The site studied here, on a STAS/SEC14 domain-containing protein from Hymenobacteraceae, posed a problem of mixed chemistry. Methionine, leucine, proline and tyrosine side chains offered nonpolar surface, but close by lay loops bearing both acidic and basic groups. A binder had to cover the former while accommodating the latter. All structures and binding effects described here were computed estimates and would require confirmation by experiment.

Target sequence: MWQTGREKPIPAVGRDETRMILFSNGLITLDYNPATDIMTVGLPDIRTFSAVEVERALQVVVETITSYDIKKLLIDSSQAVVEVDDATYRLIILGFSQALAKTRLQYVARVESARQQQEDRAARVTEEAKRKGALSITHRNFPNAAEALEWLQAQ

Starting binder sequence: KPTKREIRAALRAGLRRFRRPLRYARRLLRSGEISPEEARRRLAEIRASMREFVRQMRRKLRAA

Structure prediction before any mutation:
């Protein structure tokens, strides 16, 4: 009689891409292409995560950029849902921007979400961050990942 | 679908790219900005990533 139990799950990480996963948890995955020097991070619906968890994930982004001396970052916010108060949001984003300014990162391409109020807040806080010290980093928003990637590849 | 020539070019570019974080870690060690233990940890991590990249690219070459 054959035993029908099978315990070998399909691996969570996909098969061969030209990219490497440098870090992954339930909140972010850091996908790096060494040939183009582009790291991609997708921001998901974060409503179930605490501010501390989000801050730690952003710290991992900064640490990875520093360790690998990465010059190009794609932030995909297309699926992001962020429902934190304005003061908390501002503190998190300014802290992240100030930390990025201490790396040798040169370009950030951000893919916009479909949520207009969320994007209006992001634009205001990003402009404040640029005024306060991230002047060496060129930042641009894009409607989709394909255009963001194309722009980064041209830099 | 990338050609073998394109895959080889990406492999060479990626290997060249990995030299930068290696040099940077060594520079930070010389300046005292990171400890010898931290430098060893970063260099080991980067070298492991280089090996994994080569494995992935060789698999793509075989499949192309």
């Amino acid at each position: 009689m054959w035993q029908t139990g099978r315990e070998k799950p399909i691996p969570a990480v996909g098969r061969d891409e030209t990219r490497m996963i440098l870090f992954s948890n339930g909140l972010i995955t850091l996908d790096y292409n060494p040939a183009t020097d582009i790291m991609t991070v997708g921001l998901p619906d974060i409503r179930t995560f605490s501010a501390v968890e989000v801050e730690r994930a952003l710290q991992v982004v900064v640490e990875t950029i520093t360790s690998y001396d990465i010059k190009k970052l794609l932030i995909d916010s297309s699926q992001a849902v962020v429902e934190v108060d304005d003061a908390t949001y501002r503190l998190i984003i300014l802290g992240f921007s100030q930390a990025l300014a201490k790396t040798r990162l040169q370009y950030v391409a951000r893919v916009e979400s479909a949520r207009q109020q969320q994007e209006d807040r992001a634009a205001r806080v990003t402009e404040e961050a640029k005024r306060k010290g991230a002047l060496s980093i060129t930042h641009r928003n894009f409607p989709n990942a394909a255009e963001a990637l194309e722009w980064l590849q041209a830099q | 679908k990338p050609t073998k020539r394109e895959i080889r070019a990406a492999l060479r570019a990626g290997l060249r790219r990995f030299r930068r974080p290696l040099r940077y870690a060594r520079r930070l060690l010389r300046s005292g900005e990171i400890s010898p233990e931290e430098a060893r940890r970063r260099l080991a991590e980067i070298r492991a990533s280089m090996r994994e990249f080569v494995r992935q690219m060789r698999r793509k070459l075989r499949a192309a």

The starting design, a 64-residue minibinder, engaged the site with two helices. From helix 1, Arg17 and Arg20 formed salt bridges to target aspartates, and Phe18 lay against target Pro34 and Tyr68. From helix 2, Glu45 and Ser49 hydrogen-bonded to target Tyr68, and Phe53 covered target Met20 and Pro34. Each trial mutated the best design so far, termed the incumbent, and was compared with it.

## Trial 1: A10Y

The A10Y variant was predicted to bind far less tightly than the incumbent. Ala10, in binder helix 1, had only grazed target Ala35. Tyrosine reached target Ile10, Val13, Gly14, Thr18 and Ala35 and hydrogen-bonded to Asn33 and the Gly14 backbone. These added contacts did not explain the loss, although accommodating the rigid ring may have carried a cost.

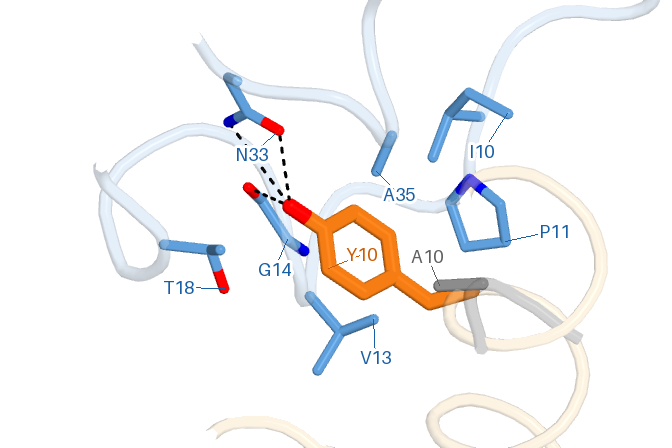
A10Y near target Ile10, Val13, Asn33 and Ala35, with the old side chain gray, the new one orange and target residues blue. Dashes in these pictures mark polar contacts in a single prediction; the text counts only contacts that most of the models share.

## Trial 2: R20Y

R20Y sharply lowered the computed affinity. Arg20, in binder helix 1, had formed salt bridges with target Asp37 and Asp69 and a hydrogen bond to the Asp69 backbone, despite the nearby positive charges of target Lys71 and Arg104. The variant could not be placed reliably on the target, probably because a neutral ring could not serve both carboxylates.

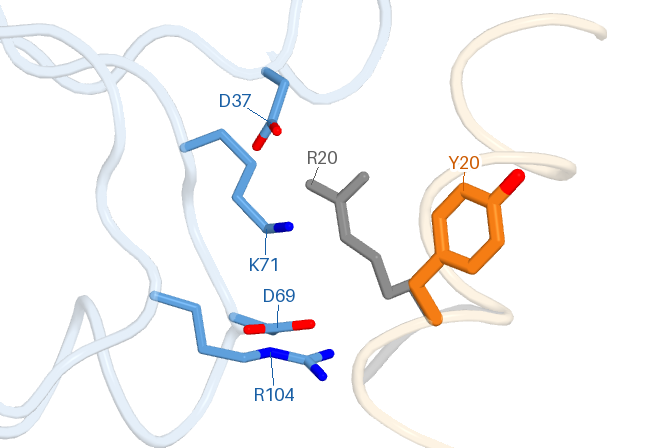
R20Y, overlaid on the earlier pose, with target Asp37, Asp69, Lys71 and Arg104.

## Trial 3: R20M+E45P

R20M+E45P was flagged for a large predicted loss of affinity, and no dependable binding mode emerged. Methionine lacked the charge with which binder Arg20 had engaged the aspartates. Proline removed the Glu45 side chain that hydrogen-bonded to target Tyr68 and may have distorted helix 2. Either mutation could have been responsible.

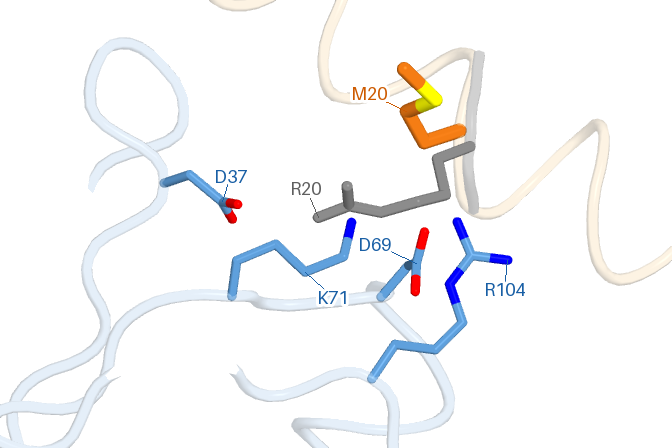
R20M with target Asp37, Asp69, Lys71 and Arg104.

## Trial 4: S49M

The S49M variant was expected to bind about as well as the incumbent, which was retained. In binder helix 2, methionine gave up the serine's hydrogen bond and packing with target Tyr68 and lay instead against target Met20 and Leu22. The nonpolar gain apparently offset what was lost.

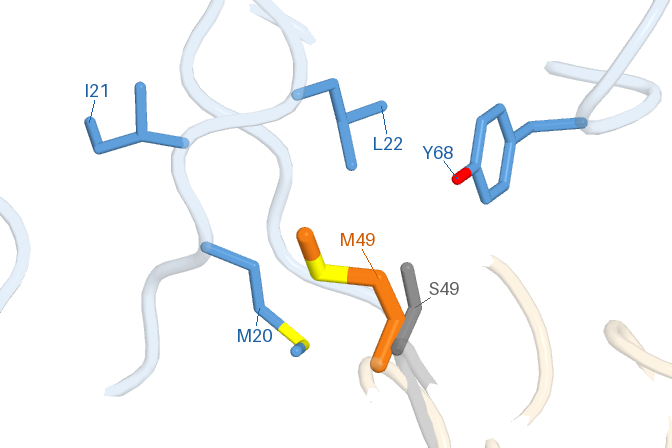
S49M with target Met20, Ile21, Leu22 and Tyr68.

## Trial 5: K60N

K60N greatly reduced the modelled affinity. Lys60, late in binder helix 2, had rested against target Glu17, whereas the variant had no well-defined placement. That modest contact hardly accounted for so large an effect; the short reach and low helix propensity of asparagine may have contributed.

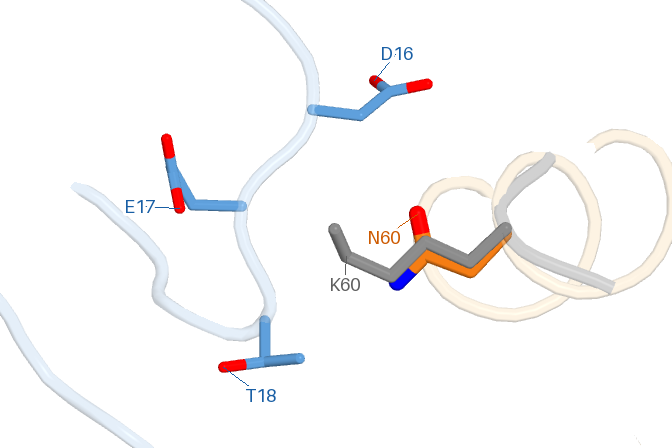
K60N, overlaid on the earlier pose, with target Asp16, Glu17 and Thr18.

## Trial 6: R17Y+Q56W

For R17Y+Q56W, the calculation pointed to a severe loss of affinity and gave no reliable complex. Binder Arg17 had contacted target Pro34 and formed a salt bridge with Asp37, while binder Gln56 had skimmed target Glu17, Arg19 and Met20. Loss of the ion pair and crowding by tryptophan were both plausible causes.

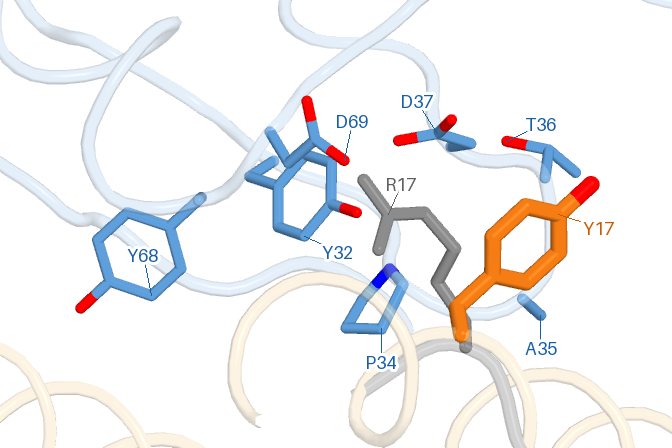
R17Y, overlaid on the earlier pose, with target Tyr32, Pro34, Asp37 and neighbouring residues.

## Trial 7: A10M

The A10M variant was predicted to bind more tightly and became the incumbent. Methionine turned the marginal contact of binder Ala10 with target Ala35 into real packing. Its flexible, nonpolar chain presumably filled the gap more readily than the bulky tyrosine had.

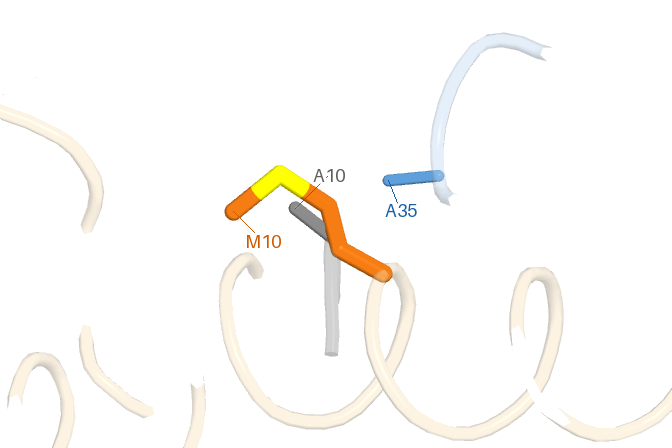
A10M with target Ala35.

## Trial 8: R41L

R41L markedly lowered the computed affinity. Arg41, in binder helix 2, had made no persistent target contact, and leucine reached target Thr4. Elsewhere, binder Arg20 gained contact with target Tyr68 but lost its Asp69 salt bridge, while binder Pro21 and Ile46 left target Asp69 and Tyr68, respectively. The penalty thus appeared to be indirect.

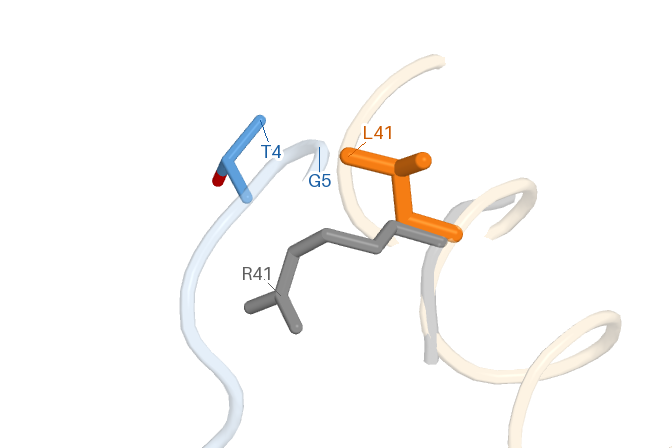
R41L with target Thr4 and Gly5.

## Trial 9: E45D+S49I

E45D+S49I was flagged for a predicted gain in affinity, and both mutations were carried forward. Binder residue 45, by then only loosely associated with target Tyr68, remained peripheral as aspartate, brushing Tyr68 and Glu7. Ile49 lost the serine's hydrogen bond but packed against target Met20, Leu22 and Tyr68 together, whereas methionine had forfeited Tyr68. Binder Gln56 and Lys60 also gained contact with target Met20 and Thr18, respectively. Better nonpolar coverage was a plausible explanation, but neither mutation was tested alone.

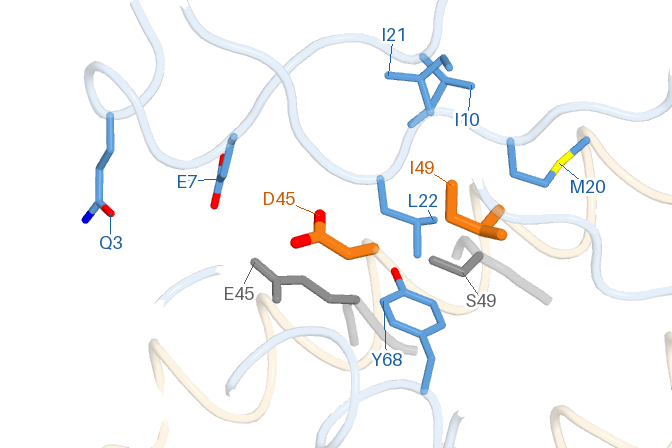
E45D+S49I with target Glu7, Met20, Leu22, Tyr68 and neighbouring residues.

## Trial 10: F53Y

The F53Y variant was expected to match the incumbent and was not adopted. Phe53, in binder helix 2, had covered target Thr18, Met20, Pro34 and Ala35. Tyrosine kept all but Ala35, suggesting that the ring did the work and the hydroxyl added little.

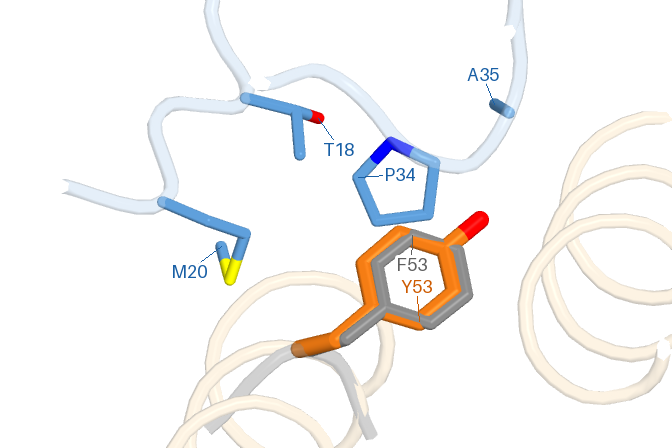
F53Y with target Thr18, Met20, Pro34 and Ala35.

## Trial 11: R42Y

R42Y lowered the modelled affinity. Arg42, in binder helix 2, had lightly contacted target Ser67. Tyrosine packed against target Trp2 and Ser67 and hydrogen-bonded to the Ser67 backbone, so the contacts alone left the decline unexplained.

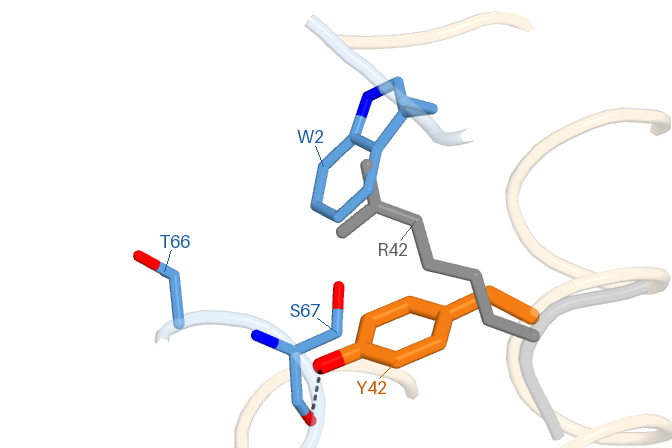
R42Y with target Trp2, Thr66 and Ser67.

## Trial 12: F53S

For F53S, the prediction was a large loss of affinity, with no trustworthy placement of the binder. A small, polar serine presumably could not replace the binder's aromatic ring over target Thr18, Met20, Pro34 and Ala35.

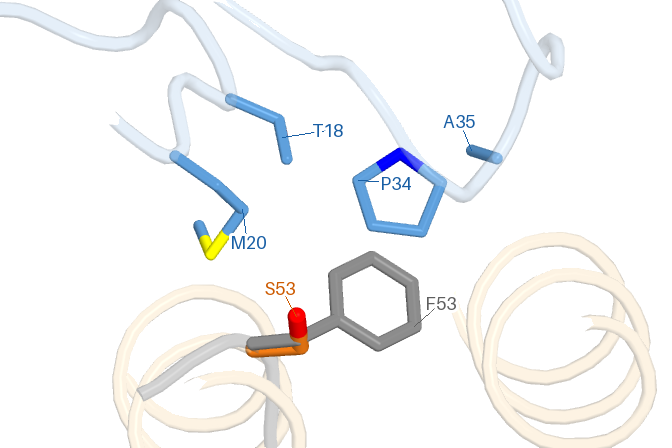
F53S, overlaid on the earlier pose, with target Thr18, Met20, Pro34 and Ala35.

## Trial 13: P21D

The P21D variant was predicted to bind about as tightly as the incumbent, which stayed in place. Pro21, in binder helix 1, had lain against target Ser67, Tyr68 and Asp69. Aspartate formed salt bridges with target Lys71 and Arg104 but sat beside the like charge of Asp69. The binder shifted, gaining a hydrogen bond from Asp45 to target Ser67 while losing packing through Met10, Phe18 and Arg20. These effects seemed to cancel.

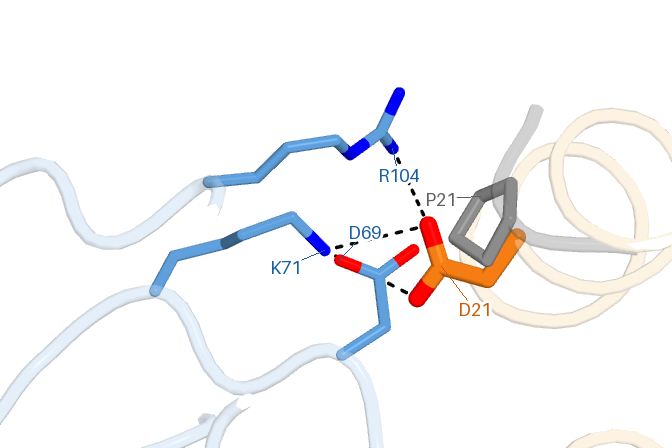
P21D with target Asp69, Lys71 and Arg104.

## Trial 14: F53I

F53I steeply reduced the computed affinity. Unlike phenylalanine, isoleucine kept no stable hold on the target. The binder moved, and although new contacts formed with target Tyr32 and Tyr68, binder Met10 left target Ala35 and binder Phe18 left target Pro34 and Tyr68. Hydrophobicity alone appeared insufficient at position 53, where a broad, flat ring was favored.

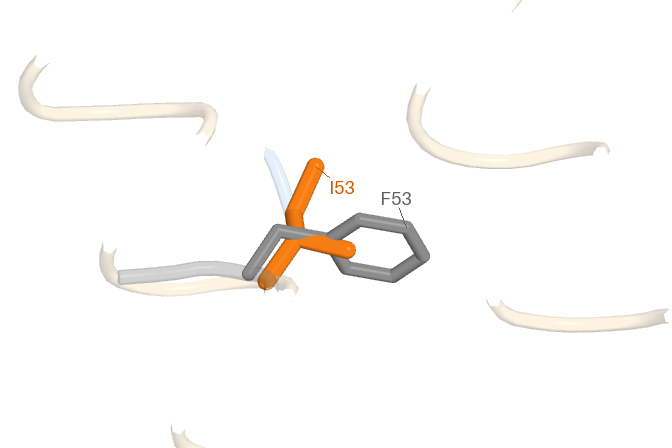
F53I, with the old binder overlaid on the new pose and no target residue near enough to draw.

## Trial 15: R41K+R59W

R41K+R59W was flagged as roughly neutral for predicted affinity and was not kept. In binder helix 2, Lys41 lost the arginine's faint contact with target Glu7, and Trp59 just reached target Arg15, where Arg59 had made no lasting contact. The contrast with R41L suggested that position 41 preferred a long, charged side chain.

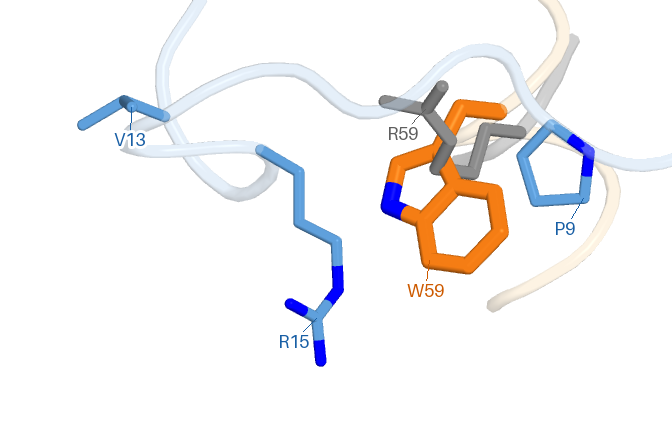
R59W with target Pro9, Val13 and Arg15.

## Trial 16: P21A

The P21A variant was expected to bind more tightly and became the incumbent. Of the proline's partners, target Ser67, Tyr68 and Asp69, alanine kept only Tyr68, but the binder settled into a different position. Binder Ala13 met target Ala35, and binder Arg17 hydrogen-bonded to the Ala35 backbone. Binder Arg20 regained its salt bridge with target Asp37 and withdrew from the like charge of target Arg104, although binder Phe18 lost target Tyr68. Removing a proline may have relaxed helix 1 and allowed this better fit.

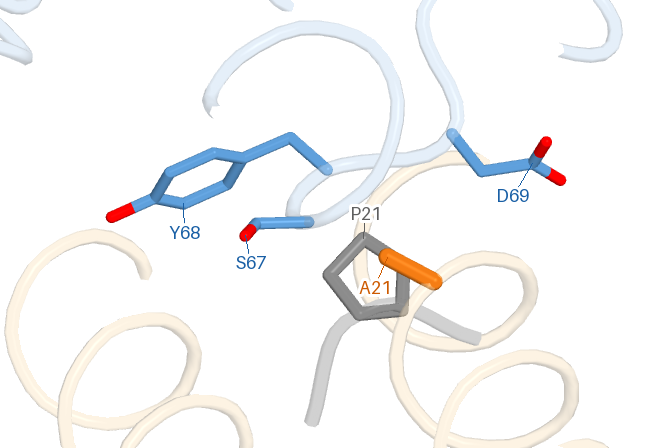
P21A with target Ser67, Tyr68 and Asp69.

## Trial 17: F18Y+A21V

F18Y+A21V greatly lowered the modelled affinity. Binder residue 18 lost its packing against target Pro34, while Val21 contacted target Asp69 as well as Tyr68. Binder Arg20 no longer packed against Asp69 and again approached target Arg104, and binder Phe53 left target Met20. Either the added hydroxyl or the branched valine could have unseated helix 1.

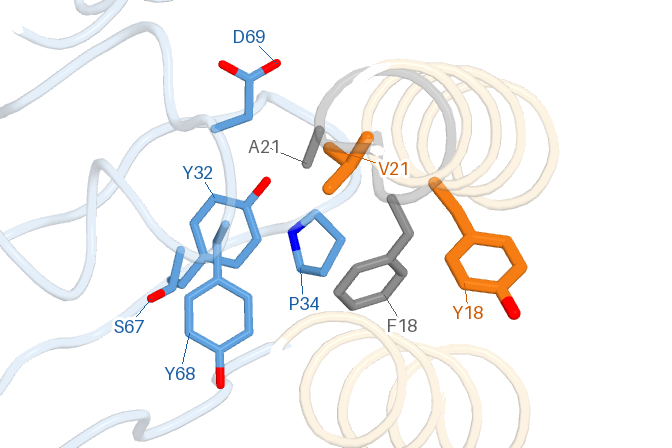
F18Y+A21V with target Tyr32, Pro34, Ser67, Tyr68 and Asp69.

## Trial 18: K1R+K60Q

For K1R+K60Q, the prediction was little change in affinity, and the incumbent stood. Binder Lys1, in the N-terminal loop, had formed a salt bridge with target Asp16, and binder Lys60 had hydrogen-bonded to the Asp16 backbone. Both interactions disappeared: Arg1 skimmed target Arg15, and Gln60 skimmed target Glu17 and Thr18. New packing of binder Met10 against Thr18 may have compensated.

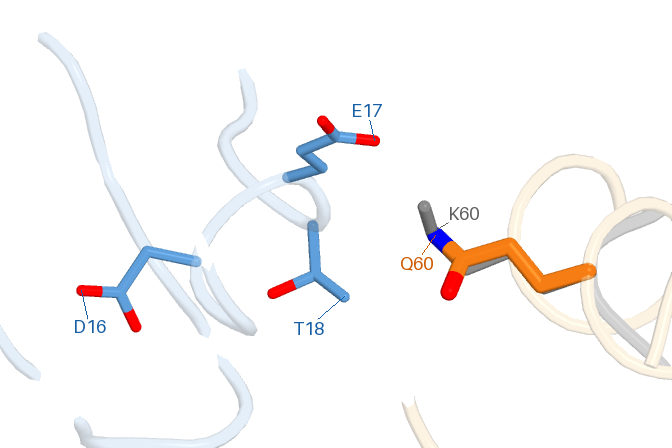
K60Q with target Asp16, Glu17 and Thr18.

## Trial 19: K1R+K60H

The K1R+K60H variant was predicted to bind about as well as the incumbent and was not adopted. The bonds to target Asp16 were again lost, with Arg1 making no persistent contact and His60 resting against target Glu17. Binder Met10 and Phe18 gained contact with target Thr18 and Tyr32, respectively. A positive charge at position 60 thus seemed dispensable, at least in this background.

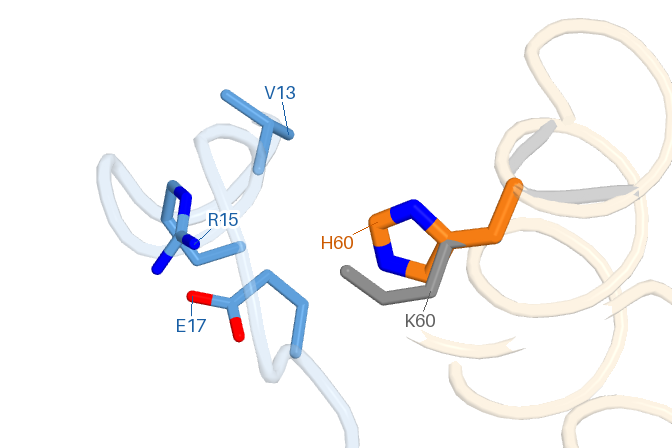
K60H with target Val13, Arg15 and Glu17.

## The resulting design

The best design overall was that of trial 16, carrying A10M+P21A+E45D+S49I. It had a confidently modelled interface and was predicted to bind far more tightly than the starting design.

Final binder sequence: KPTKREIRAMLRAGLRRFRRALRYARRLLRSGEISPEEARRRLADIRAIMREFVRQMRRKLRAA

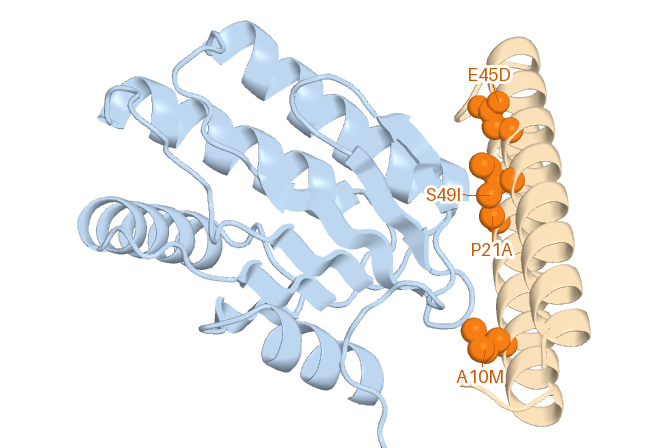
The final complex, with the target pale blue, the binder pale orange and side chains that differ from the start shown as orange spheres.

The predictions favored an interface with a charged anchor and a nonpolar core. Binder Arg20 supplied the anchor, bridging target Asp37 and Asp69, with binder Arg17 alongside. The core called for an aromatic ring at binder position 53, over target Thr18, Met20 and Pro34. It also included binder Phe18 on target Pro34 and binder Ile49 across target Met20, Leu22 and Tyr68, although neither was assessed in isolation. Around these, the predictions favored a flexible methionine at position 10, against target Ala35, and a small alanine at position 21, against target Tyr68.

They argued against neutral replacements for Arg20, serine or isoleucine at position 53, leucine at 41 and asparagine at 60. Tyrosine at positions 10 and 42 was also disfavored despite its additional contacts, suggesting that new interactions at the rim mattered less than a good overall fit of the two helices.